Designing a nanobody against an Enterococcus faecalis DUF1642 protein

How do you grip a surface that is both oily and acidic? The site on this DUF1642 domain-containing protein from Enterococcus faecalis is mostly loops, with hydrophobic side chains scattered among carboxylates. A binder has to cover the former without stranding the latter away from water or a polar partner.

The target sequence is: MMNTNEKEQLYYVDFINDGDVHKRLILDHENGKYNIVDWSDNLIGLVQEMFTEQEIKAIDERYWPFAVKLEEE

The starting binder, a 121-residue nanobody, is: QVQLQESGGGLVQAGGSLRLSCAASGRISSDFALGWFRQAPGTEREFVAAISRKNGRTYYADSVKGRFTISIDKAKNTVYLQMNSLKPEDTAVYYCAAFYAGRPIDNVDYWGQGTQVTVSS

Structure prediction before any mutation:
């Protein structure tokens, strides 16, 4: 349980990011399954594409090297 | 960091319409969705509608589909909720919310103070 006012850093998980080819991890909230997709559309409430470090490692710790930090503005 | 200010609440007859506004200020990532939750007395806050700042896509709770429309004026960082065909069960305090569009909907980062909507029969 996190007892803090600090916001956790969020990441995408991008297995391939080679200009024209993207492979990104998503969680489909309707069926609870993970998929790797070429493109995601930020489908609010349906698809999760942003994860914390803890969430990524809980899925598979080998995914962590593919984490891409969200840019803060 | 982000401040949300709701306006437009009030008393309205069943079958009537009302338009809520939420002005967002401060640094707001393009990755945020802006939206609305509501809470009636003795219940938990429930999701109503949201719109992505990046691509304009919308999502609605089943209970409001076809009656409520969310929109955004990006230049003003202001989100609107047009509520038509209002029913007494829409009576609640409506809260503006900001959260990342790629996160679960219950991971709200910022809340407004709330505005009361009361629908009389």
């Amino acid at each position: 349980m996190m007892n803090t006012n600090e916001k956790e850093q969020l990441y995408y998980v991008d297995f391939i990011n080679d200009g024209d080819v993207h492979k990104r991890l998503i969680l489909d909230h309707e069926n609870g399954k993970y998929n790797i997709v070429d493109w995601s559309d930020n489908l609010i409430g349906l698809v999760q594409e942003m994860f914390t470090e803890q969430e990524i490692k809980a899925i598979d710790e080998r995914y962590w090297p593919f984490a891409v930090k969200l840019e803060e503005e | 960091q982000v401040q949300l200010q709701e306006s437009g609440g009030g008393l309205v007859q069943a079958g009537g319409s009302l338009r809520l506004s939420c002005a967002a200020s401060g640094r707001i990532s393009s990755d945020f969705a802006l939206g609305w939750f509501r809470q009636a007395p003795g219940t938990e806050r429930e999701f109503v509608a949201a719109i992505s700042r990046k691509n304009g896509r919308t999502y609605y709770a089943d209970s409001v589909k076809g009656r409520f429309t969310i929109s955004i004026d990006k230049a003003k960082n202001t989100v609107y909720l047009q509520m038509n065909s209002l029913k007494p069960e829409d009576t609640a305090v409506y809260y503006c919310a900001a959260f990342y569009a790629g996160r679960p909907i219950d991971n709200v980062d910022y809340w407004g103070q709330g505005t009361q909507v009361t629908v009389s029969s």

All structures and binding outcomes here are predictions from modeled interfaces, not measurements. Numbering runs sequentially along each chain rather than following an antibody scheme. Every substitution is in the nanobody, and each mutant is built on and compared with the current lead, initially the starting design.

1. Ala33, in CDR1, rests against the target's Ile44. Is A33L predicted to be deleterious to binding? Yes, severely. The mutant has no reliable docked position, so its contacts cannot be read. Leucine suits an oily partner in principle, but it may be too bulky among the neighbors it has here.

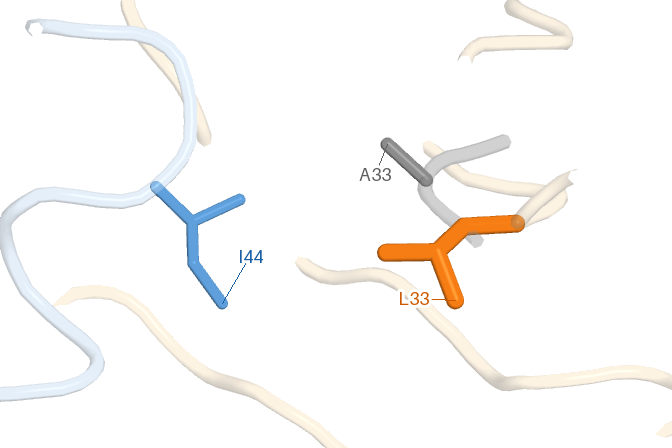
A33L beside target Ile44, with the old side chain gray, the new one orange and target residues blue. Dashes in these pictures mark polar contacts in a single prediction; the description keeps to bonds found in a majority of the models.

2. Ile51 in CDR2 grazes the target's Ile44, and Ala101 in CDR3 lies against its Asn42. Is I51R/A101P a poorer binder than the current lead? Yes, far poorer by prediction, with no trustworthy placement. Arginine puts a charge at a hydrophobic position and proline restricts the loop's backbone, so either could be responsible.

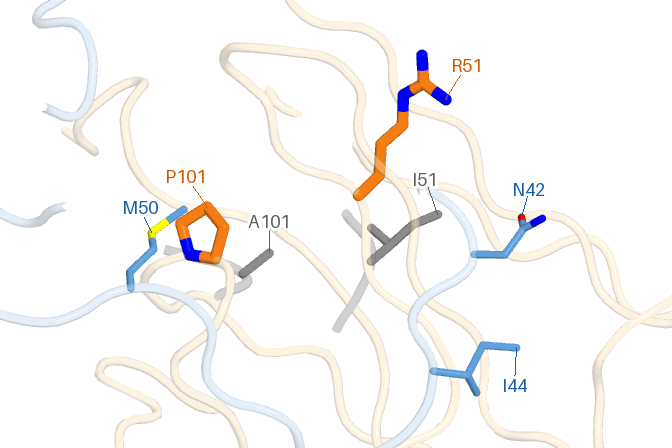
I51R/A101P with target Asn42, Ile44 and Met50.

3. Tyr110, at the end of CDR3, only brushes the target's Lys7. Weaker or stronger: the binder with Y110L? Much weaker in the model, which cannot place it with confidence. So faint a contact does not explain the loss; perhaps the tyrosine helps support the loop.

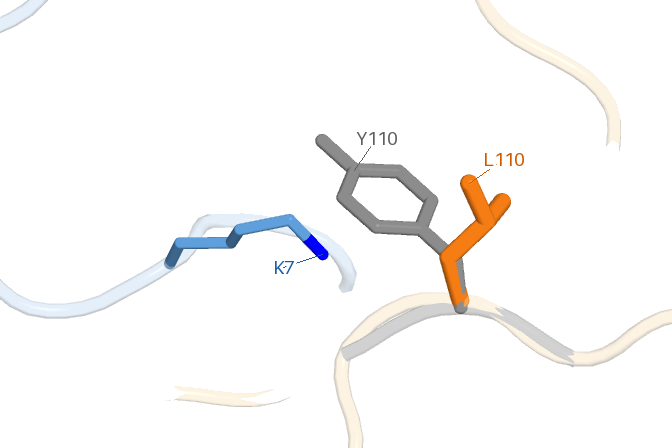
Y110L laid onto the earlier design's pose, with target Lys7.

4. In CDR3, Tyr100 nestles against the target's Leu10, Met50 and Leu70. The binder's Arg103 also touches Leu10 and Met50, hydrogen-bonds to the Met50 backbone and forms a salt bridge with target Glu55. Does Y100F/R103M bind more tightly or more loosely? Far more loosely, according to the prediction, and its docking is uncertain. Both replacements keep hydrophobic bulk but give up polar groups. Methionine cannot make arginine's salt bridge, a plausible cost, though the pair cannot be separated.

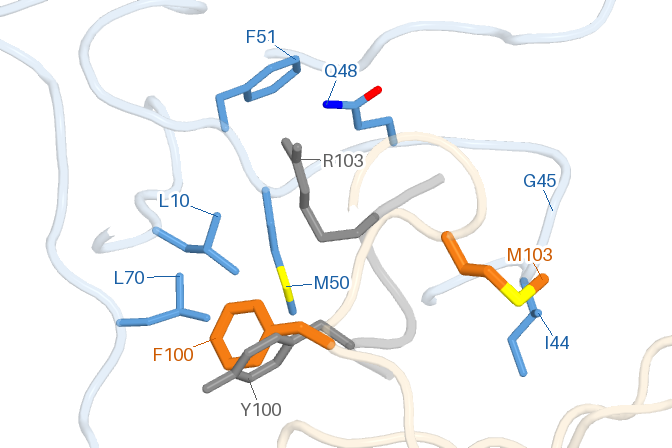
Y100F/R103M laid onto the earlier design's pose, with target residues including Leu10, Met50 and Leu70.

5. Asn55, in CDR2, hydrogen-bonds to the backbone of the target's Asp41. Is binding enhanced by N55K? No, predicted binding is essentially unaltered, and the current lead stays. Lys55 only skims Asp41, and the binder's Ile105 loses touch with target Ile44. A positive charge near an acid may compensate for the lost hydrogen bond, but no salt bridge forms.

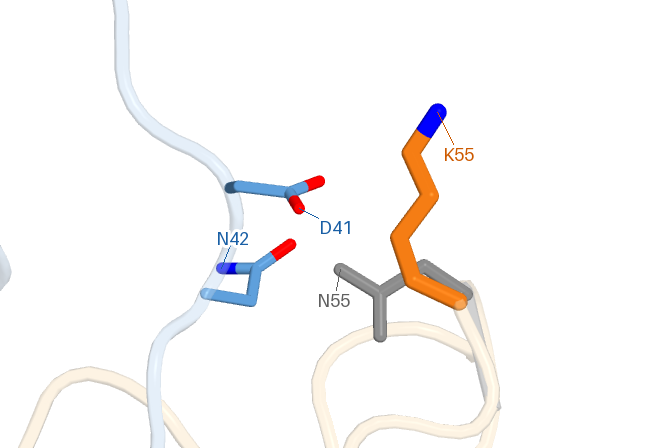
N55K with target Asp41 and Asn42.

6. Ser29 in CDR1 just reaches the target's Glu73, while Arg57 in CDR2 lies against its Asp41 and Leu43, forming a salt bridge with the aspartate. Is S29R/R57N a gain or a loss? Seemingly a large loss in computed binding, with no dependable docking. Arginine looks like a natural match for the target's acidic tail, yet it brings no evident rescue here. Neither substitution can be blamed individually.

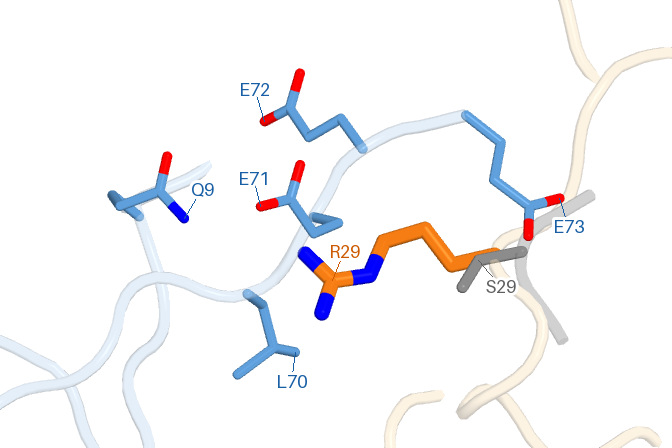
S29R laid onto the earlier design's pose, with target Gln9 and Leu70 through Glu73.

7. Ala50 in CDR2 touches the target's Ile44, and Tyr110 in CDR3 has its light contact with target Lys7. Is A50I/Y110W deleterious to binding? Yes, it is predicted to bind less well, and its position on the target is doubtful. Both side chains grow, so crowding at either is possible.

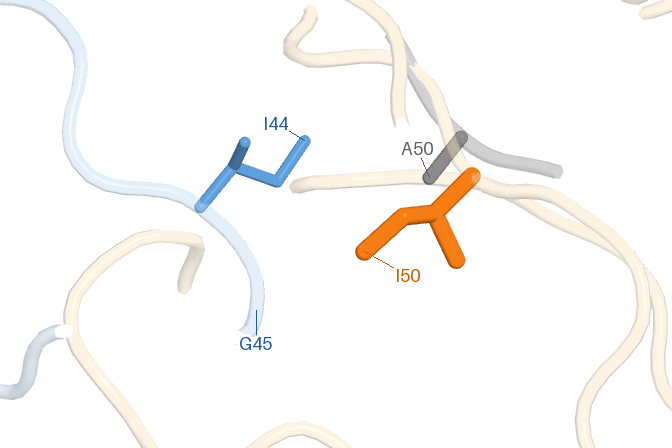
A50I with target Ile44 and Gly45.

8. Phe99 in CDR3 leans on the target's Ile44, and neighboring Tyr100 covers target Leu10, Met50 and Leu70. Is F99L/Y100F a poorer binder than the current lead? Yes, a far poorer one in the model, with no convincing arrangement on the target. These mild substitutions remove a ring and a hydroxyl, and there are no reliable contacts to show which matters.

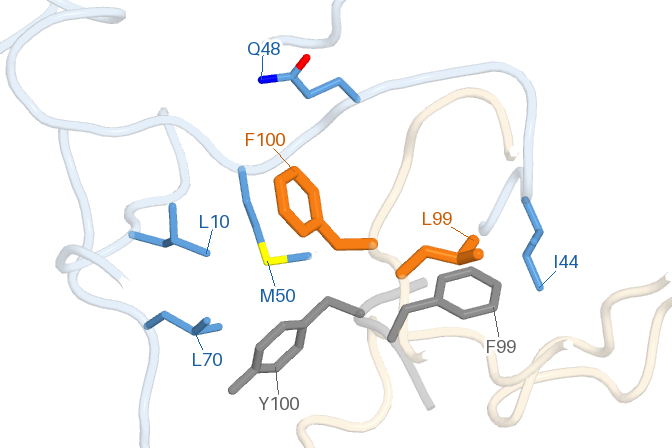
F99L/Y100F with target Leu10, Ile44, Gln48, Met50 and Leu70.

9. In CDR1, Ser29 grazes the target's Glu73 and Ala33 meets its Ile44. Weaker or stronger: the binder with S29K/A33M? Predicted to be much weaker, again without a credible docked position. Methionine may crowd position 33 as leucine seemed to in this same background, although the lysine could also contribute.

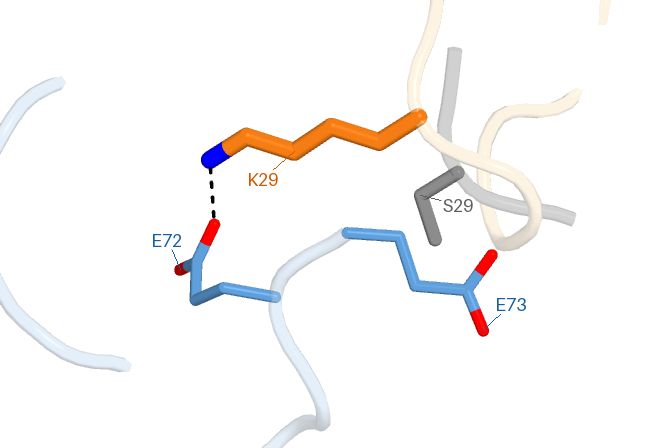
S29K with target Glu72 and Glu73.

10. Arg57 in CDR2 touches the target's Leu43 and pairs with its Asp41, while Asn107 in CDR3 has no lasting target contact. Does R57N/N107D bind more tightly or more loosely? More tightly by prediction, and it becomes the current lead. Asn57 only brushes target Asn42 and Ile44, and Asp107 still makes no steady contact. Elsewhere, the binder's Tyr59 gains contact with target Leu46, and its Tyr110 hydrogen-bonds to target Lys7. The salt bridge is evidently dispensable here, perhaps because the loops settle differently, but neither substitution can claim the credit alone.

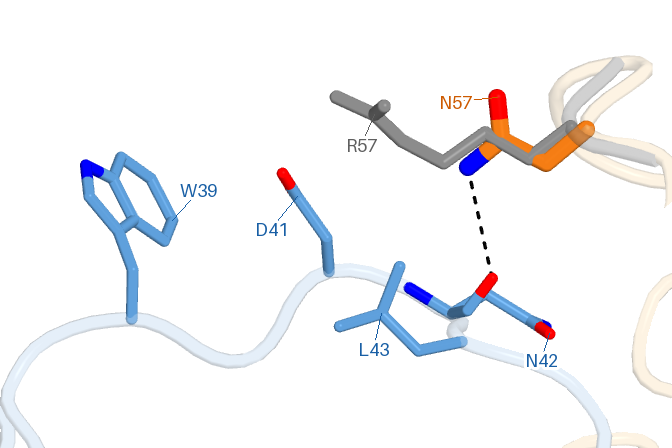
R57N with target Trp39, Asp41, Asn42 and Leu43.

11. In the current lead, Ser30 of CDR1 hydrogen-bonds to the target's Glu73, and Phe99 of CDR3 sits against its Ile44. Is binding enhanced by S30H/F99Y? No, modeled binding is diminished. His30 lies against Glu73 and bonds to it through the backbone, but Tyr99 scarcely reaches Ile44. The newly gained contacts of Tyr59 with target Leu46 and Tyr110 with target Lys7 disappear, suggesting that the larger side chains nudge the interface out of line.

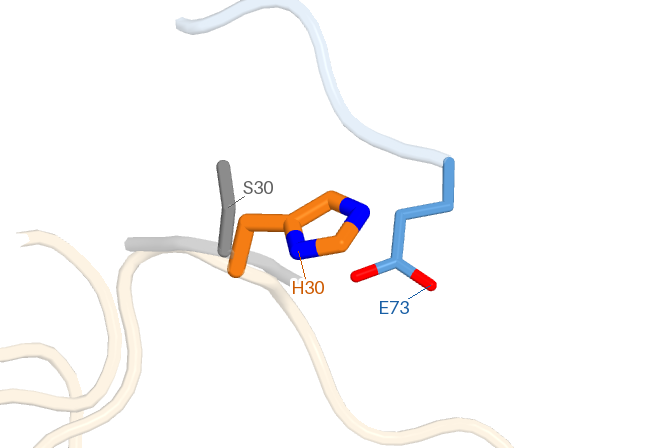
S30H with target Glu73.

12. Ser52 in CDR2 skims the target's Ile44, and Gly102 in CDR3 forms backbone-to-backbone hydrogen bonds with its Glu49 and Met50. Is S52D/G102P a gain or a loss? Seemingly a heavy loss in predicted binding, with no secure placement. Proline lacks the backbone NH that such pairing uses, and aspartate brings a negative charge toward an acidic target. Either could do the damage.

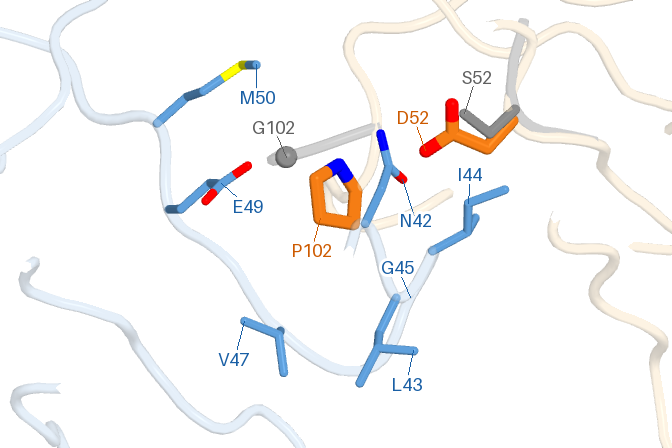
S52D/G102P laid onto the earlier design's pose, with target residues including Ile44, Glu49 and Met50.

13. Ser30 in CDR1 has its hydrogen bond to the target's Glu73, and Tyr100 in CDR3 lies on target Leu10, Met50 and Leu70. Is S30G/Y100F deleterious to binding? Yes, the prediction is worse. Phe100 keeps the same hydrophobic partners, but Gly30 has no steady contact. The binder's Asp31 gains contact with target Leu70, while Tyr110 loses its bond to target Lys7. With the ring's contacts intact, the missing hydroxyls or a floppier CDR1 are likelier causes.

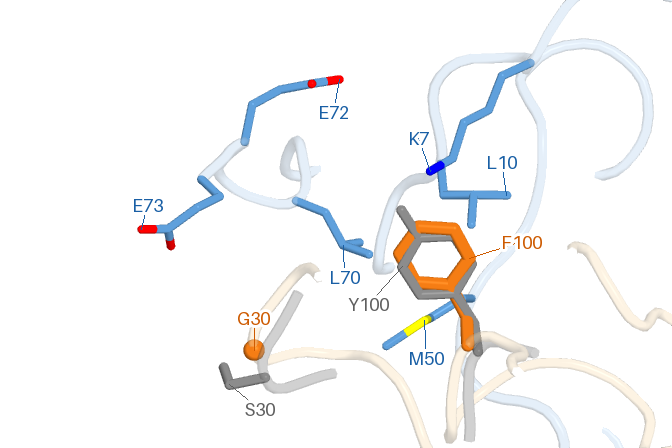
S30G/Y100F with target Lys7, Leu10, Met50, Leu70, Glu72 and Glu73.

14. Ala33 in CDR1 and Phe99 in CDR3 both touch the target's Ile44. Is A33L/F99K a poorer binder than the current lead? No, it is predicted to be better, and it takes over with R57N/N107D retained. Neither new side chain keeps a steady target contact, and the binder's Ala50 also lets go of Ile44, but Tyr59 gains a hydrogen bond to the Ile44 backbone. Why is leucine now acceptable? Replacing the rigid phenyl ring with flexible lysine may make room, though the earlier substitutions could matter too.

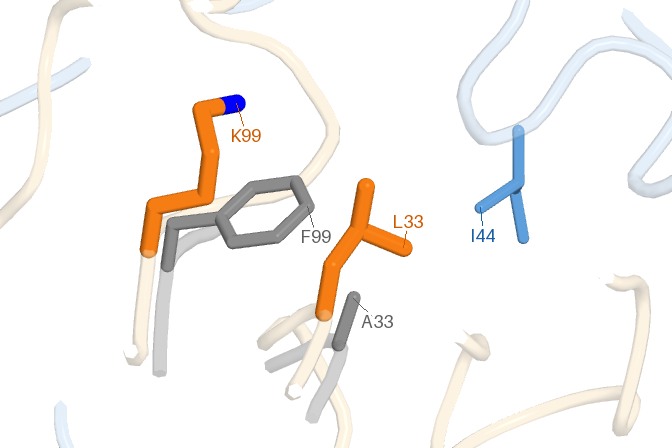
A33L/F99K with target Ile44.

15. Ser29 in CDR1 now has no stable target contact, and Ser52 in CDR2 lightly touches the target's Ile44. Weaker or stronger: the binder with S29T/S52G? Much weaker, as computed. Thr29 grazes target Glu71 and Glu72, and Gly52 has no steady partner. The binder's Lys54 meets target Asp41, and its Asp31 hydrogen-bonds to target Tyr12 but sits near the like-charged Glu49. Tyr59 loses target Gly45 and Leu46. That repulsion and lost packing probably outweigh the new contacts.

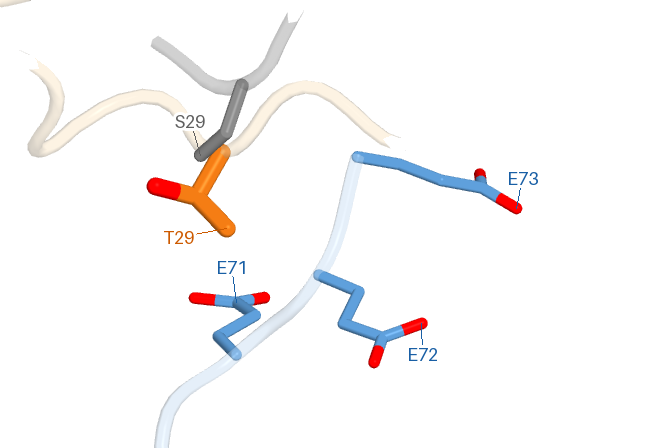
S29T with target Glu71, Glu72 and Glu73.

16. Asp31, in CDR1, lies against the target's Met50. Does D31H bind more tightly or more loosely? More tightly in the model, so it joins the current lead. His31 keeps Met50, adds target Leu70 and hydrogen-bonds to the backbone of target Glu71. Histidine likely suits this border between oily and acidic surface: its ring can both pack and hydrogen-bond, and it carries no negative charge.

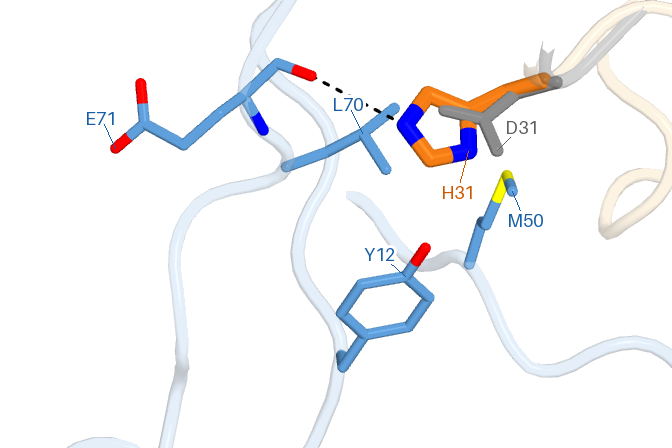
D31H with target Tyr12, Met50, Leu70 and Glu71.

17. In CDR2, Asn55 bonds to the backbone of the target's Asp41, while Tyr59 bonds to the backbone of its Ile44 and covers its Gly45 and Leu46. Is binding enhanced by N55K/Y59Q? No, predicted binding is greatly diminished. Lys55 rests on target Asn42 and Gln59 on Ile44, without either backbone bond. The binder's Leu33 and Asn57 pick up Ile44, Asn57 bonds to the Asn42 backbone, and Lys54 loses Ile44. Since N55K alone was neutral, losing the tyrosine is the likelier cause, though that comparison used an earlier background.

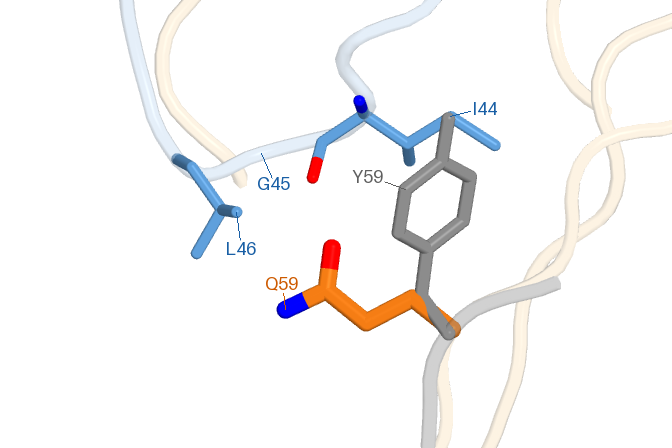
Y59Q with target Ile44, Gly45 and Leu46.

The best design overall is mutant 16, carrying D31H/A33L/R57N/F99K/N107D. It has a confidently modeled interface and is predicted to bind far better than the starting nanobody.

Its sequence is: QVQLQESGGGLVQAGGSLRLSCAASGRISSHFLLGWFRQAPGTEREFVAAISRKNGNTYYADSVKGRFTISIDKAKNTVYLQMNSLKPEDTAVYYCAAKYAGRPIDDVDYWGQGTQVTVSS

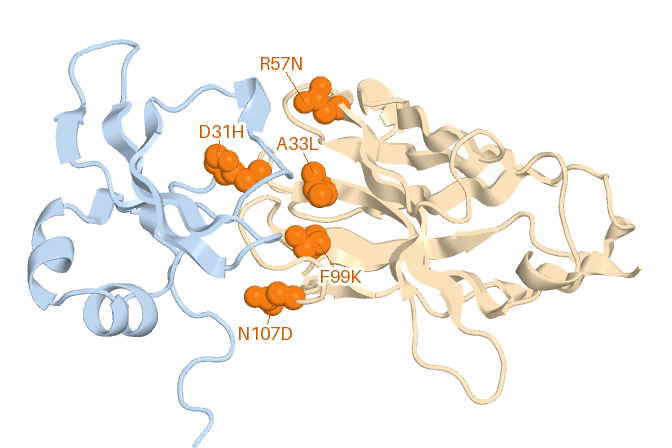
The whole final complex, with the target pale blue, the binder pale orange and side chains that differ from the start as orange spheres.

What does this target want? The predictions favor a CDR3 that combines packing with polar bonds. The binder's Tyr100 covers target Leu10, Met50 and Leu70 and hydrogen-bonds to Glu72. Gly102 pairs with the backbone of target Glu49 and Met50, Arg103 lies along Leu10 and Met50 and forms a salt bridge with Glu55, and Pro104 meets Gln48.

In CDR1, they favor histidine over aspartate at position 31, the only gain traced to a single substitution, and serines at 29 and 30, with Ser29 bonding to target Glu72. In CDR2, they favor Tyr59 spanning target Ile44 to Leu46, Lys54 pairing with Asp41 while touching Ile44, and Asn55 bonding to the Asp41 backbone.

The modeled results argue against proline at binder positions 101 and 102, removing the polar groups of Tyr100 or Arg103, and replacing Ser29, Ser52 or Tyr59, although all these warnings come from paired substitutions. Leucine at 110 is disfavored on its own. Adding contact with target Ile44 is no sure route to better predicted binding, and bulk at binder position 33 is favored only in company: here, with Lys99 on the R57N/N107D background.